Interviewer: The target is a bacterial cupin domain-containing protein: MQLIRASERIPSGAKPPSGGRFHGRASMRALHQTDAKSQVSFVHFEPGAHTMWHTHSGGQVLHIVEGNARVRTWGDKTHELAAGDTAIAPPGEKHWHGASLDAAMTQLAITSGETSWLEDV

The starting nanobody, numbered sequentially along its chain, is: DVQLVESGGGLVQAGGSLRVSCAASGRTISDYDMGWFRQAPGKEREFVAAIFGISGVTYYADSVKGRFTISRDSAKNTVYLQMNSLKPEDTAVYYCAAVLGFLFYGDITPDDFDYWGQGTQVTVSS

Predicted starting complex, target first:
Amino acid sequence: MQLIRASERIPSGAKPPSGGRFHGRASMRALHQTDAKSQVSFVHFEPGAHTMWHTHSGGQVLHIVEGNARVRTWGDKTHELAAGDTAIAPPGEKHWHGASLDAAMTQLAITSGETSWLEDV
Amino acid sequence: DVQLVESGGGLVQAGGSLRVSCAASGRTISDYDMGWFRQAPGKEREFVAAIFGISGVTYYADSVKGRFTISRDSAKNTVYLQMNSLKPEDTAVYYCAAVLGFLFYGDITPDDFDYWGQGTQVTVSS
């Protein structure tokens, strides 16, 4: 059994997964991966930071641990989330997410399948 | 910072096997997601295989799946790529790469990695 304490969930020394996929500063900490392409991570976004448009072939669950988030599905409005809220992107749904403009945000992400990175927001 | 040195490249006949190694220094490899890329003349670096640092789970490009195996030895701070059933199209310079962070399945590119070795030449003759 591996334990990750709350004081350890904020990534240190990490950069966004690759240039051009995130706007602004973000940090990630991987918690788990499986050979079925399931990934669990914490992601921390500085105020205003967010992902580009993307999809996950197996979908994504985002749970807001701290701060305030923005999420948006293609063709819909931007939704604001607070700590305790959960967003669920179905398989293949084009979306982006990140921190609110005024506050940092930490999320738990459960990501399934393969990720496809798309255009800028 | 981590420094990476590949070794074990060489000339091998088609159908043969070869193992390349990536020795890391400066930091423990279990903290890093590690990968192998290759570059044939006139082509871009392409993803071959990755091993996730925290879980040890592996991920392969379709072109090598079933033939190549990525592994690590934490005691030797070394990552390996075992290449079996080699084909002339596997001829390339093989690069070891590392990132302190989090890789995504699917779209793994050279830009995802911060640290690179110098490369080791693998030549597969017919």

Designer: All structures and effects on binding here are computed predictions, not measurements.

Interviewer: In the first trial, do the nanobody's CDR3 mutations L103I and Y105G strengthen predicted binding?

Designer: No, predicted binding weakens sharply. Originally, both positions hydrogen-bond through their backbones to target Q39. Y105 also bonds to the backbones of target T34 and T115 and lies against K37, Q39 and E114. The variant has no reliable placement, and neither mutation can be singled out.

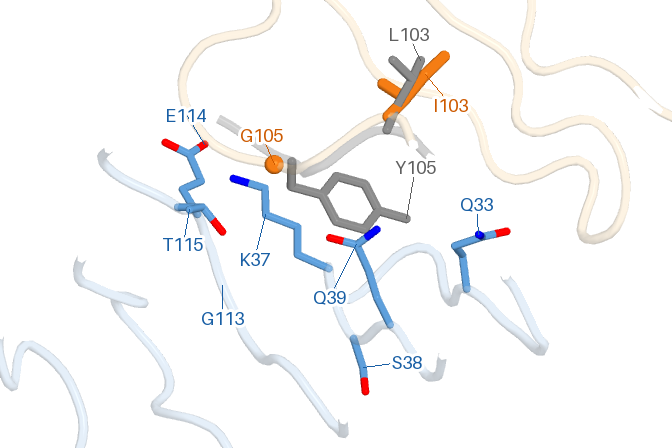
L103I and Y105G overlaid on the earlier pose near target K37, Q39 and E114, with old side chains gray, new ones orange and target residues blue. Dashes in these pictures mark polar contacts in a single prediction; some don't hold up in repeat predictions, and the text doesn't count them.

Interviewer: Does L103G alone lose affinity?

Designer: Yes, much predicted affinity is lost, and the docking becomes uncertain. Glycine could still make the backbone bond to target Q39, so leucine may matter for holding the loop's shape.

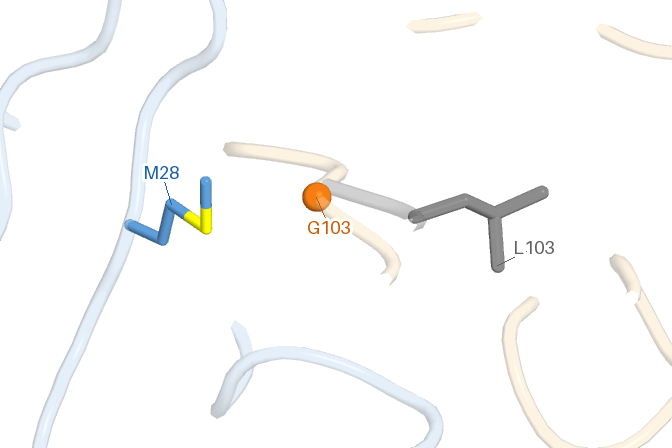
L103G with target M28.

Interviewer: Is Y105N predicted to improve on the working design, still the starting sequence?

Designer: No, it is a large step backward, with no dependable pose. Asparagine can hydrogen-bond, but probably cannot replace the broad ring lying against target K37 and Q39.

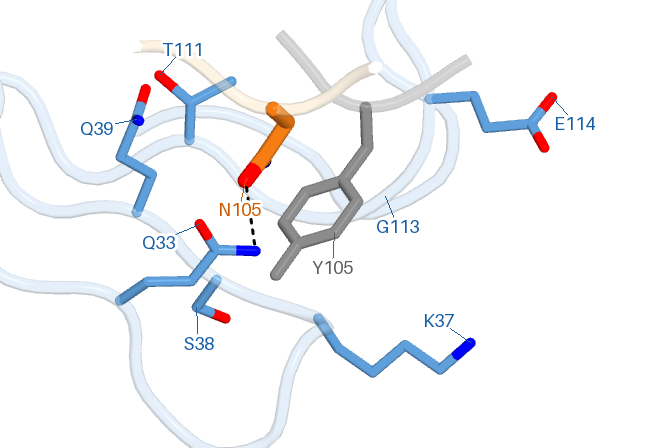
Y105N with target K37, Q39 and E114.

Interviewer: Do F52H and V57T in CDR2, with L100F in CDR3, bring stronger binding?

Designer: No, modelled binding is far weaker, and the complex is poorly defined. F52 and V57 both rest against target Q33, with V57 also reaching T34, while L100 has no steady partner. Making that CDR2 patch more polar may hurt, but the mutations aren't separated.

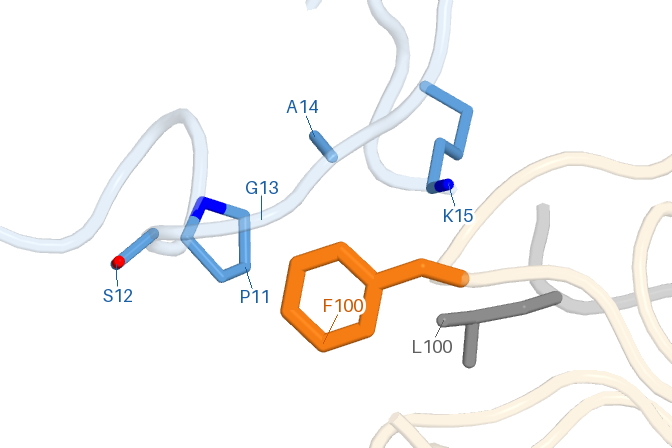
L100F with target P11, A14 and K15.

Interviewer: Does F52I by itself cost affinity?

Designer: Yes, predicted affinity falls steeply, and no convincing pose emerges. Isoleucine is still hydrophobic, which suggests that target Q33 is better matched by phenylalanine's flat face.

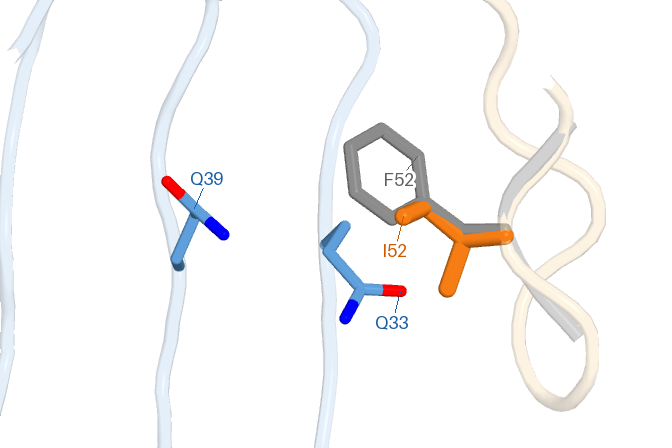
F52I overlaid on the earlier pose beside target Q33 and Q39.

Interviewer: Would Y59F with D112F be an improvement?

Designer: No, the prediction is much worse, without a trustworthy placement. Y59 in CDR2 hydrogen-bonds to target E114, and D112 in CDR3 forms a salt bridge with target R21. Phenylalanine supplies neither the hydroxyl nor the charge, so either loss could be responsible.

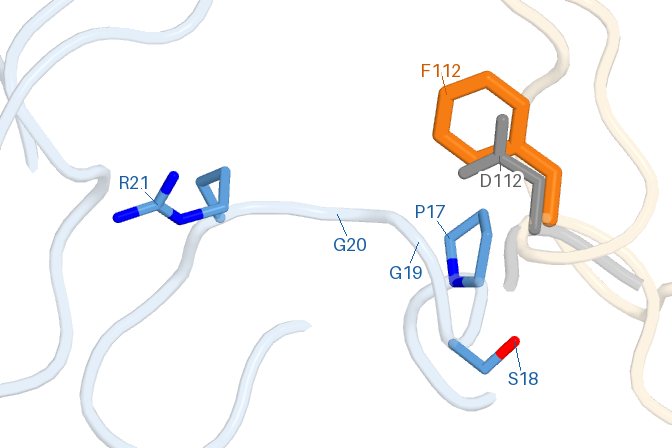
D112F with target S18, G19 and R21.

Interviewer: Does I54Y in CDR2 make binding stronger?

Designer: Yes, stronger binding is predicted, and this becomes the working design. Isoleucine touches only target L31, whereas tyrosine covers A30 too and hydrogen-bonds to L31's backbone. The larger ring probably covers this strand better. Elsewhere, binder V99 meets target S18 and binder L100 meets K15, although framework K65 comes near the like-charged target K37.

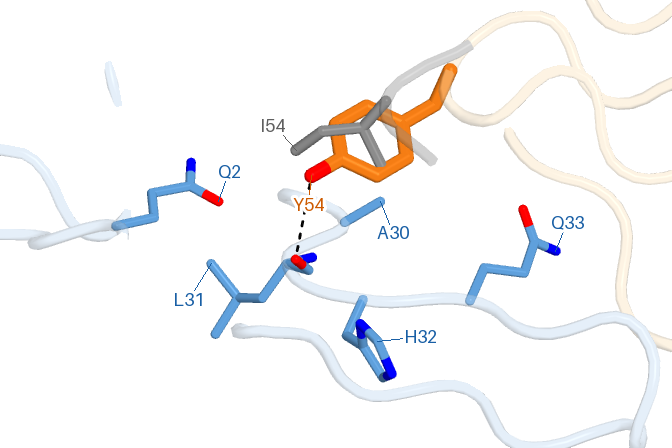
I54Y with target A30, L31 and H32.

Interviewer: On that background, does L103F lose affinity?

Designer: Yes, the computed loss is large, and the nanobody has no settled position. Leucine's only steady contact is its backbone bond to target Q39, so the contacts don't explain why a bigger hydrophobic residue fares badly.

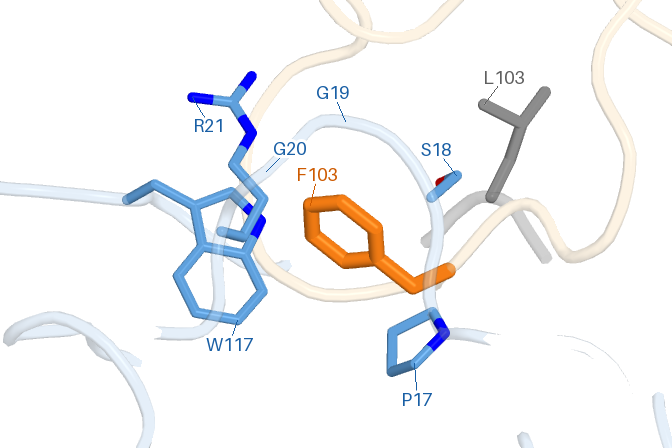
L103F overlaid on the earlier pose near target P17, R21 and W117.

Interviewer: Is L103D expected to beat the working design?

Designer: No, it falls far behind, again with uncertain docking. A charge may be unwelcome here, but uncharged replacements also fare badly, pointing more toward a need for leucine's shape.

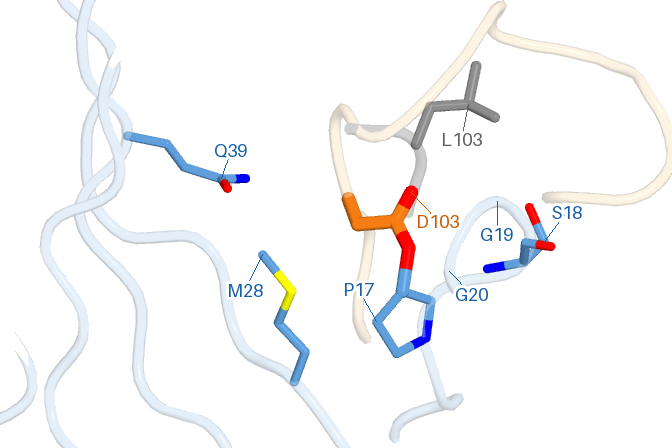
L103D with target S18, M28 and Q39.

Interviewer: Do G53E in CDR2 and Y105F together strengthen binding?

Designer: Yes, modelled binding improves, and both are carried forward. Glycine has no steady contact, while E53 forms a salt bridge with target K15. F105 gives up tyrosine's bond to target T34 and its contacts with Q33 and E114, but stays against K37 and Q39 and keeps the backbone bonds to Q39 and T115. Binder F102 gains target S41, while the V99 and L100 contacts disappear. The hydroxyl looks dispensable, though neither mutation can take the credit alone.

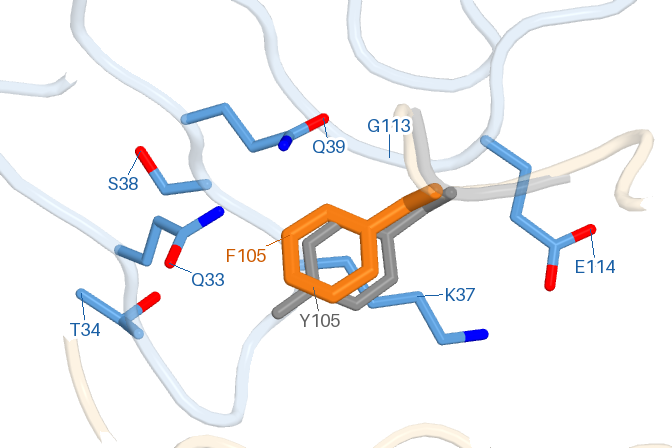
Y105F with target T34, K37 and Q39.

Interviewer: Does F52G give up affinity?

Designer: Yes, a great deal in the prediction, leaving no credible pose. Glycine removes the ring that lies against target Q33. Together with the isoleucine result, this suggests the ring is an important support.

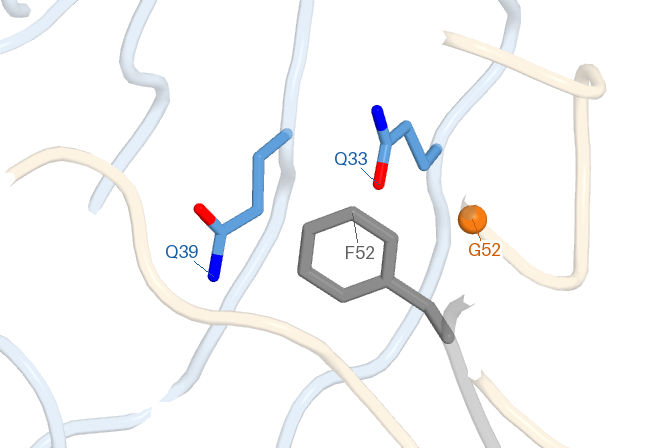
F52G with target Q33 and Q39.

Interviewer: Is D107W in CDR3 a predicted improvement?

Designer: No, a major setback. Aspartate hydrogen-bonds to the backbone of target W117 and touches S116, while its own backbone bonds to R21 and T115. Tryptophan leans against R21 and W117 but loses those bonds. Bulk seems a poor substitute for that polar network.

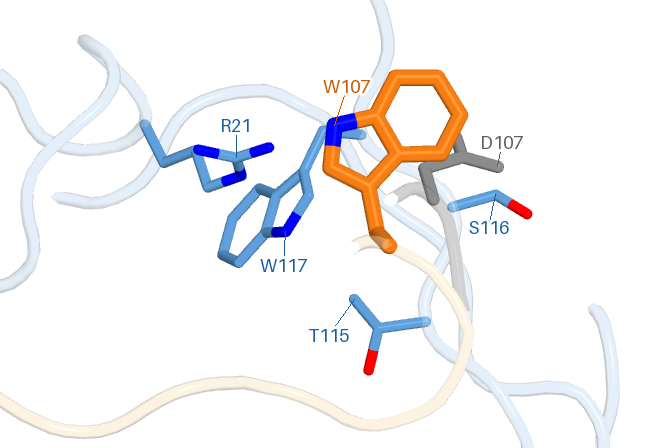
D107W with target R21, T115 and W117.

Interviewer: Does Y54L bind more strongly than the working design?

Designer: No, predicted binding weakens. Leucine keeps target A30 and L31 and adds H32, but loses the hydrogen bond to L31's backbone. The missing ring or the missing hydroxyl could account for it.

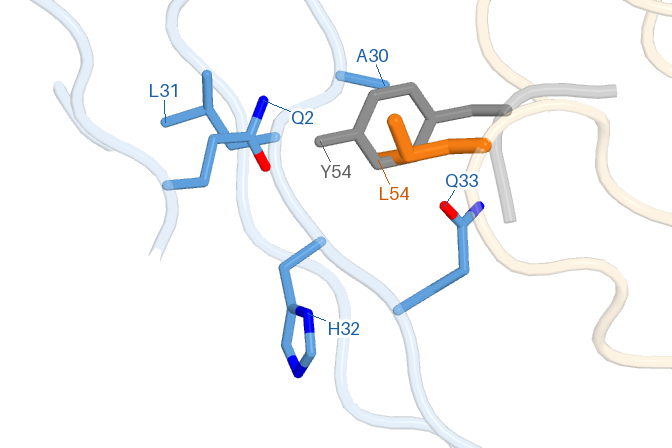
Y54L with target A30, L31 and H32.

Interviewer: Do Y54F, L100T and P110A together lose affinity?

Designer: No, they gain predicted affinity, and all three join the working design. F54 also lacks the hydrogen bond and touches the same target residues as leucine, which hints that the ring matters more than the hydroxyl. In CDR3, position 100 only grazes target K15 and position 110 has no steady contact, before or after. Binder F105 regains target Q33, while F102 loses Q39 and F104 loses P17. Any of the mutations could contribute to the gain.

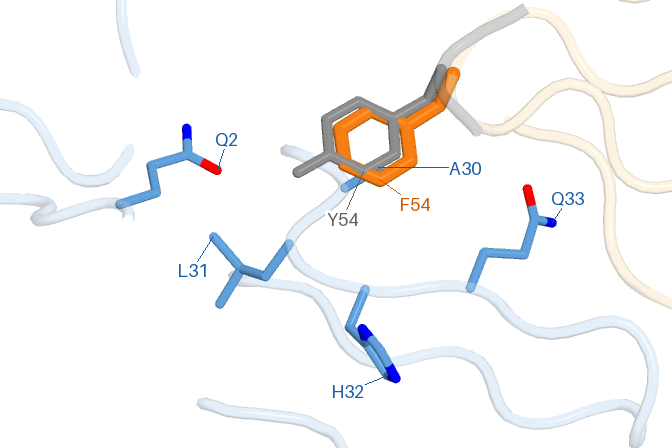
Y54F with target A30, L31 and H32.

Interviewer: Would F54L, F102H and F104H come out ahead?

Designer: No, they are predicted to be far worse. L54 only brushes the target strand. In CDR3, F102 lies against target M28, A30 and S41, and F104 against F22, M28 and W117. The histidines leave those partners, with H102 toward K15 and H104 toward P17 and S18. Binder E53's salt bridge and F105's backbone bond to Q39 also go. This largely hydrophobic patch probably prefers nonpolar rings, though the effects are entangled.

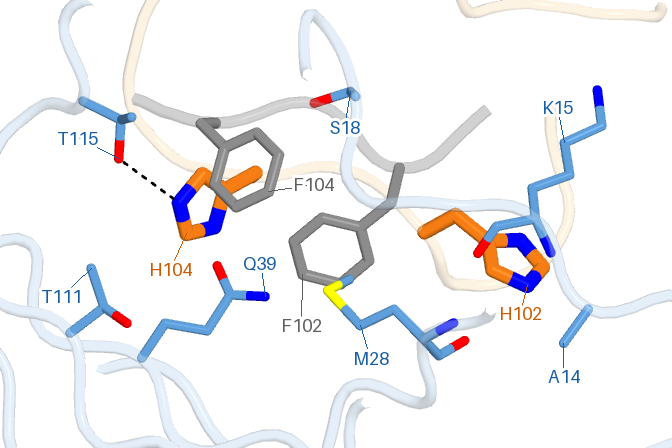
F102H and F104H with target K15, S18 and M28.

Interviewer: Do F52L, Y59K and T100V give stronger binding?

Designer: No, computed binding drops greatly, and the pose shifts. L52 still touches target Q33, and V100 reaches P11. But K59 loses tyrosine's contact with target K37 and its bond to E114, perhaps repelled by K37. Binder E53's salt bridge and S55's hydrogen bond to Q33 vanish too. No single cause is isolated.

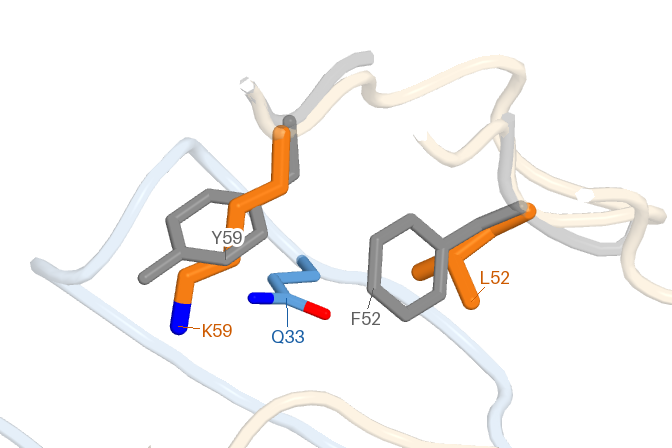
Y59K and F52L near target Q33, with the old binder overlaid on the new pose.

Interviewer: Does L103N sacrifice affinity?

Designer: Yes, expected affinity plunges, and the placement is unreliable. Asparagine is close to leucine in size but polar, and could make the same backbone bond to target Q39. I infer that the loop needs both leucine's shape and its hydrophobicity, though the contacts don't show why.

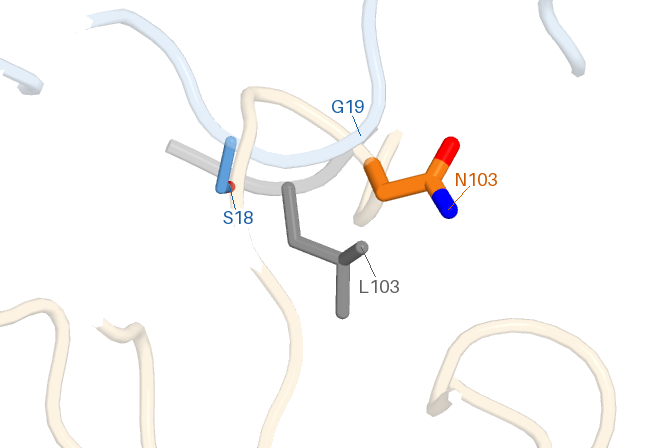
L103N with target S18 and G19.

Interviewer: Which design is best overall?

Designer: The one carrying G53E, I54F, L100T, Y105F and P110A. It is predicted to bind far better than the start, with a confidently modelled interface: DVQLVESGGGLVQAGGSLRVSCAASGRTISDYDMGWFRQAPGKEREFVAAIFEFSGVTYYADSVKGRFTISRDSAKNTVYLQMNSLKPEDTAVYYCAAVTGFLFFGDITADDFDYWGQGTQVTVSS

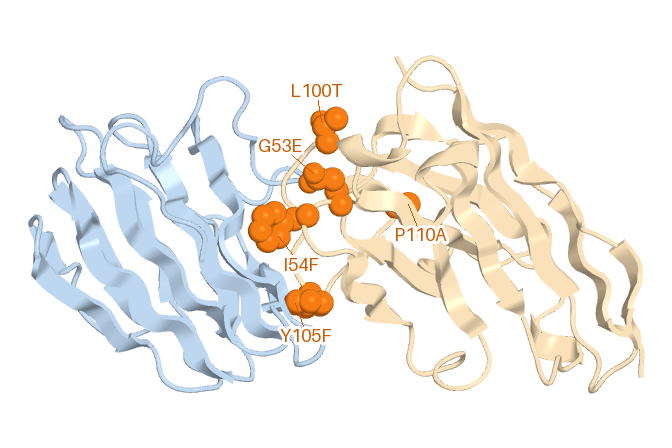
The final complex, with the target pale blue, the binder pale orange and side chains that differ from the start as orange spheres.

Interviewer: What does this target want from a binder?

Designer: The predictions favor aromatic rings across its strands. In CDR2, that means F52 against target Q33, a ring at 54 over A30 to H32, and Y59 beside K37 and E114. In CDR3, it means F102 and F104 around target M28, and a ring at 105 against K37 and Q39. Leucine is preferred at 103 over every replacement tried.

Around those, the favored design has polar anchors: binder S55 bonding to target Q33, D107 bonding to W117's backbone, and E53 and D112 pairing with K15 and R21. CDR3's backbone also bonds to target S18, Q39 and T115. Support for several of these preferences, including those at 53, 59, 102, 104 and 112, comes only from combined mutations.

Binder positions 100 and 110 appear to have some latitude. The predictions argue against replacing the rings with small, aliphatic or polar side chains, disturbing L103, or trading D107's hydrogen bonds for bulk.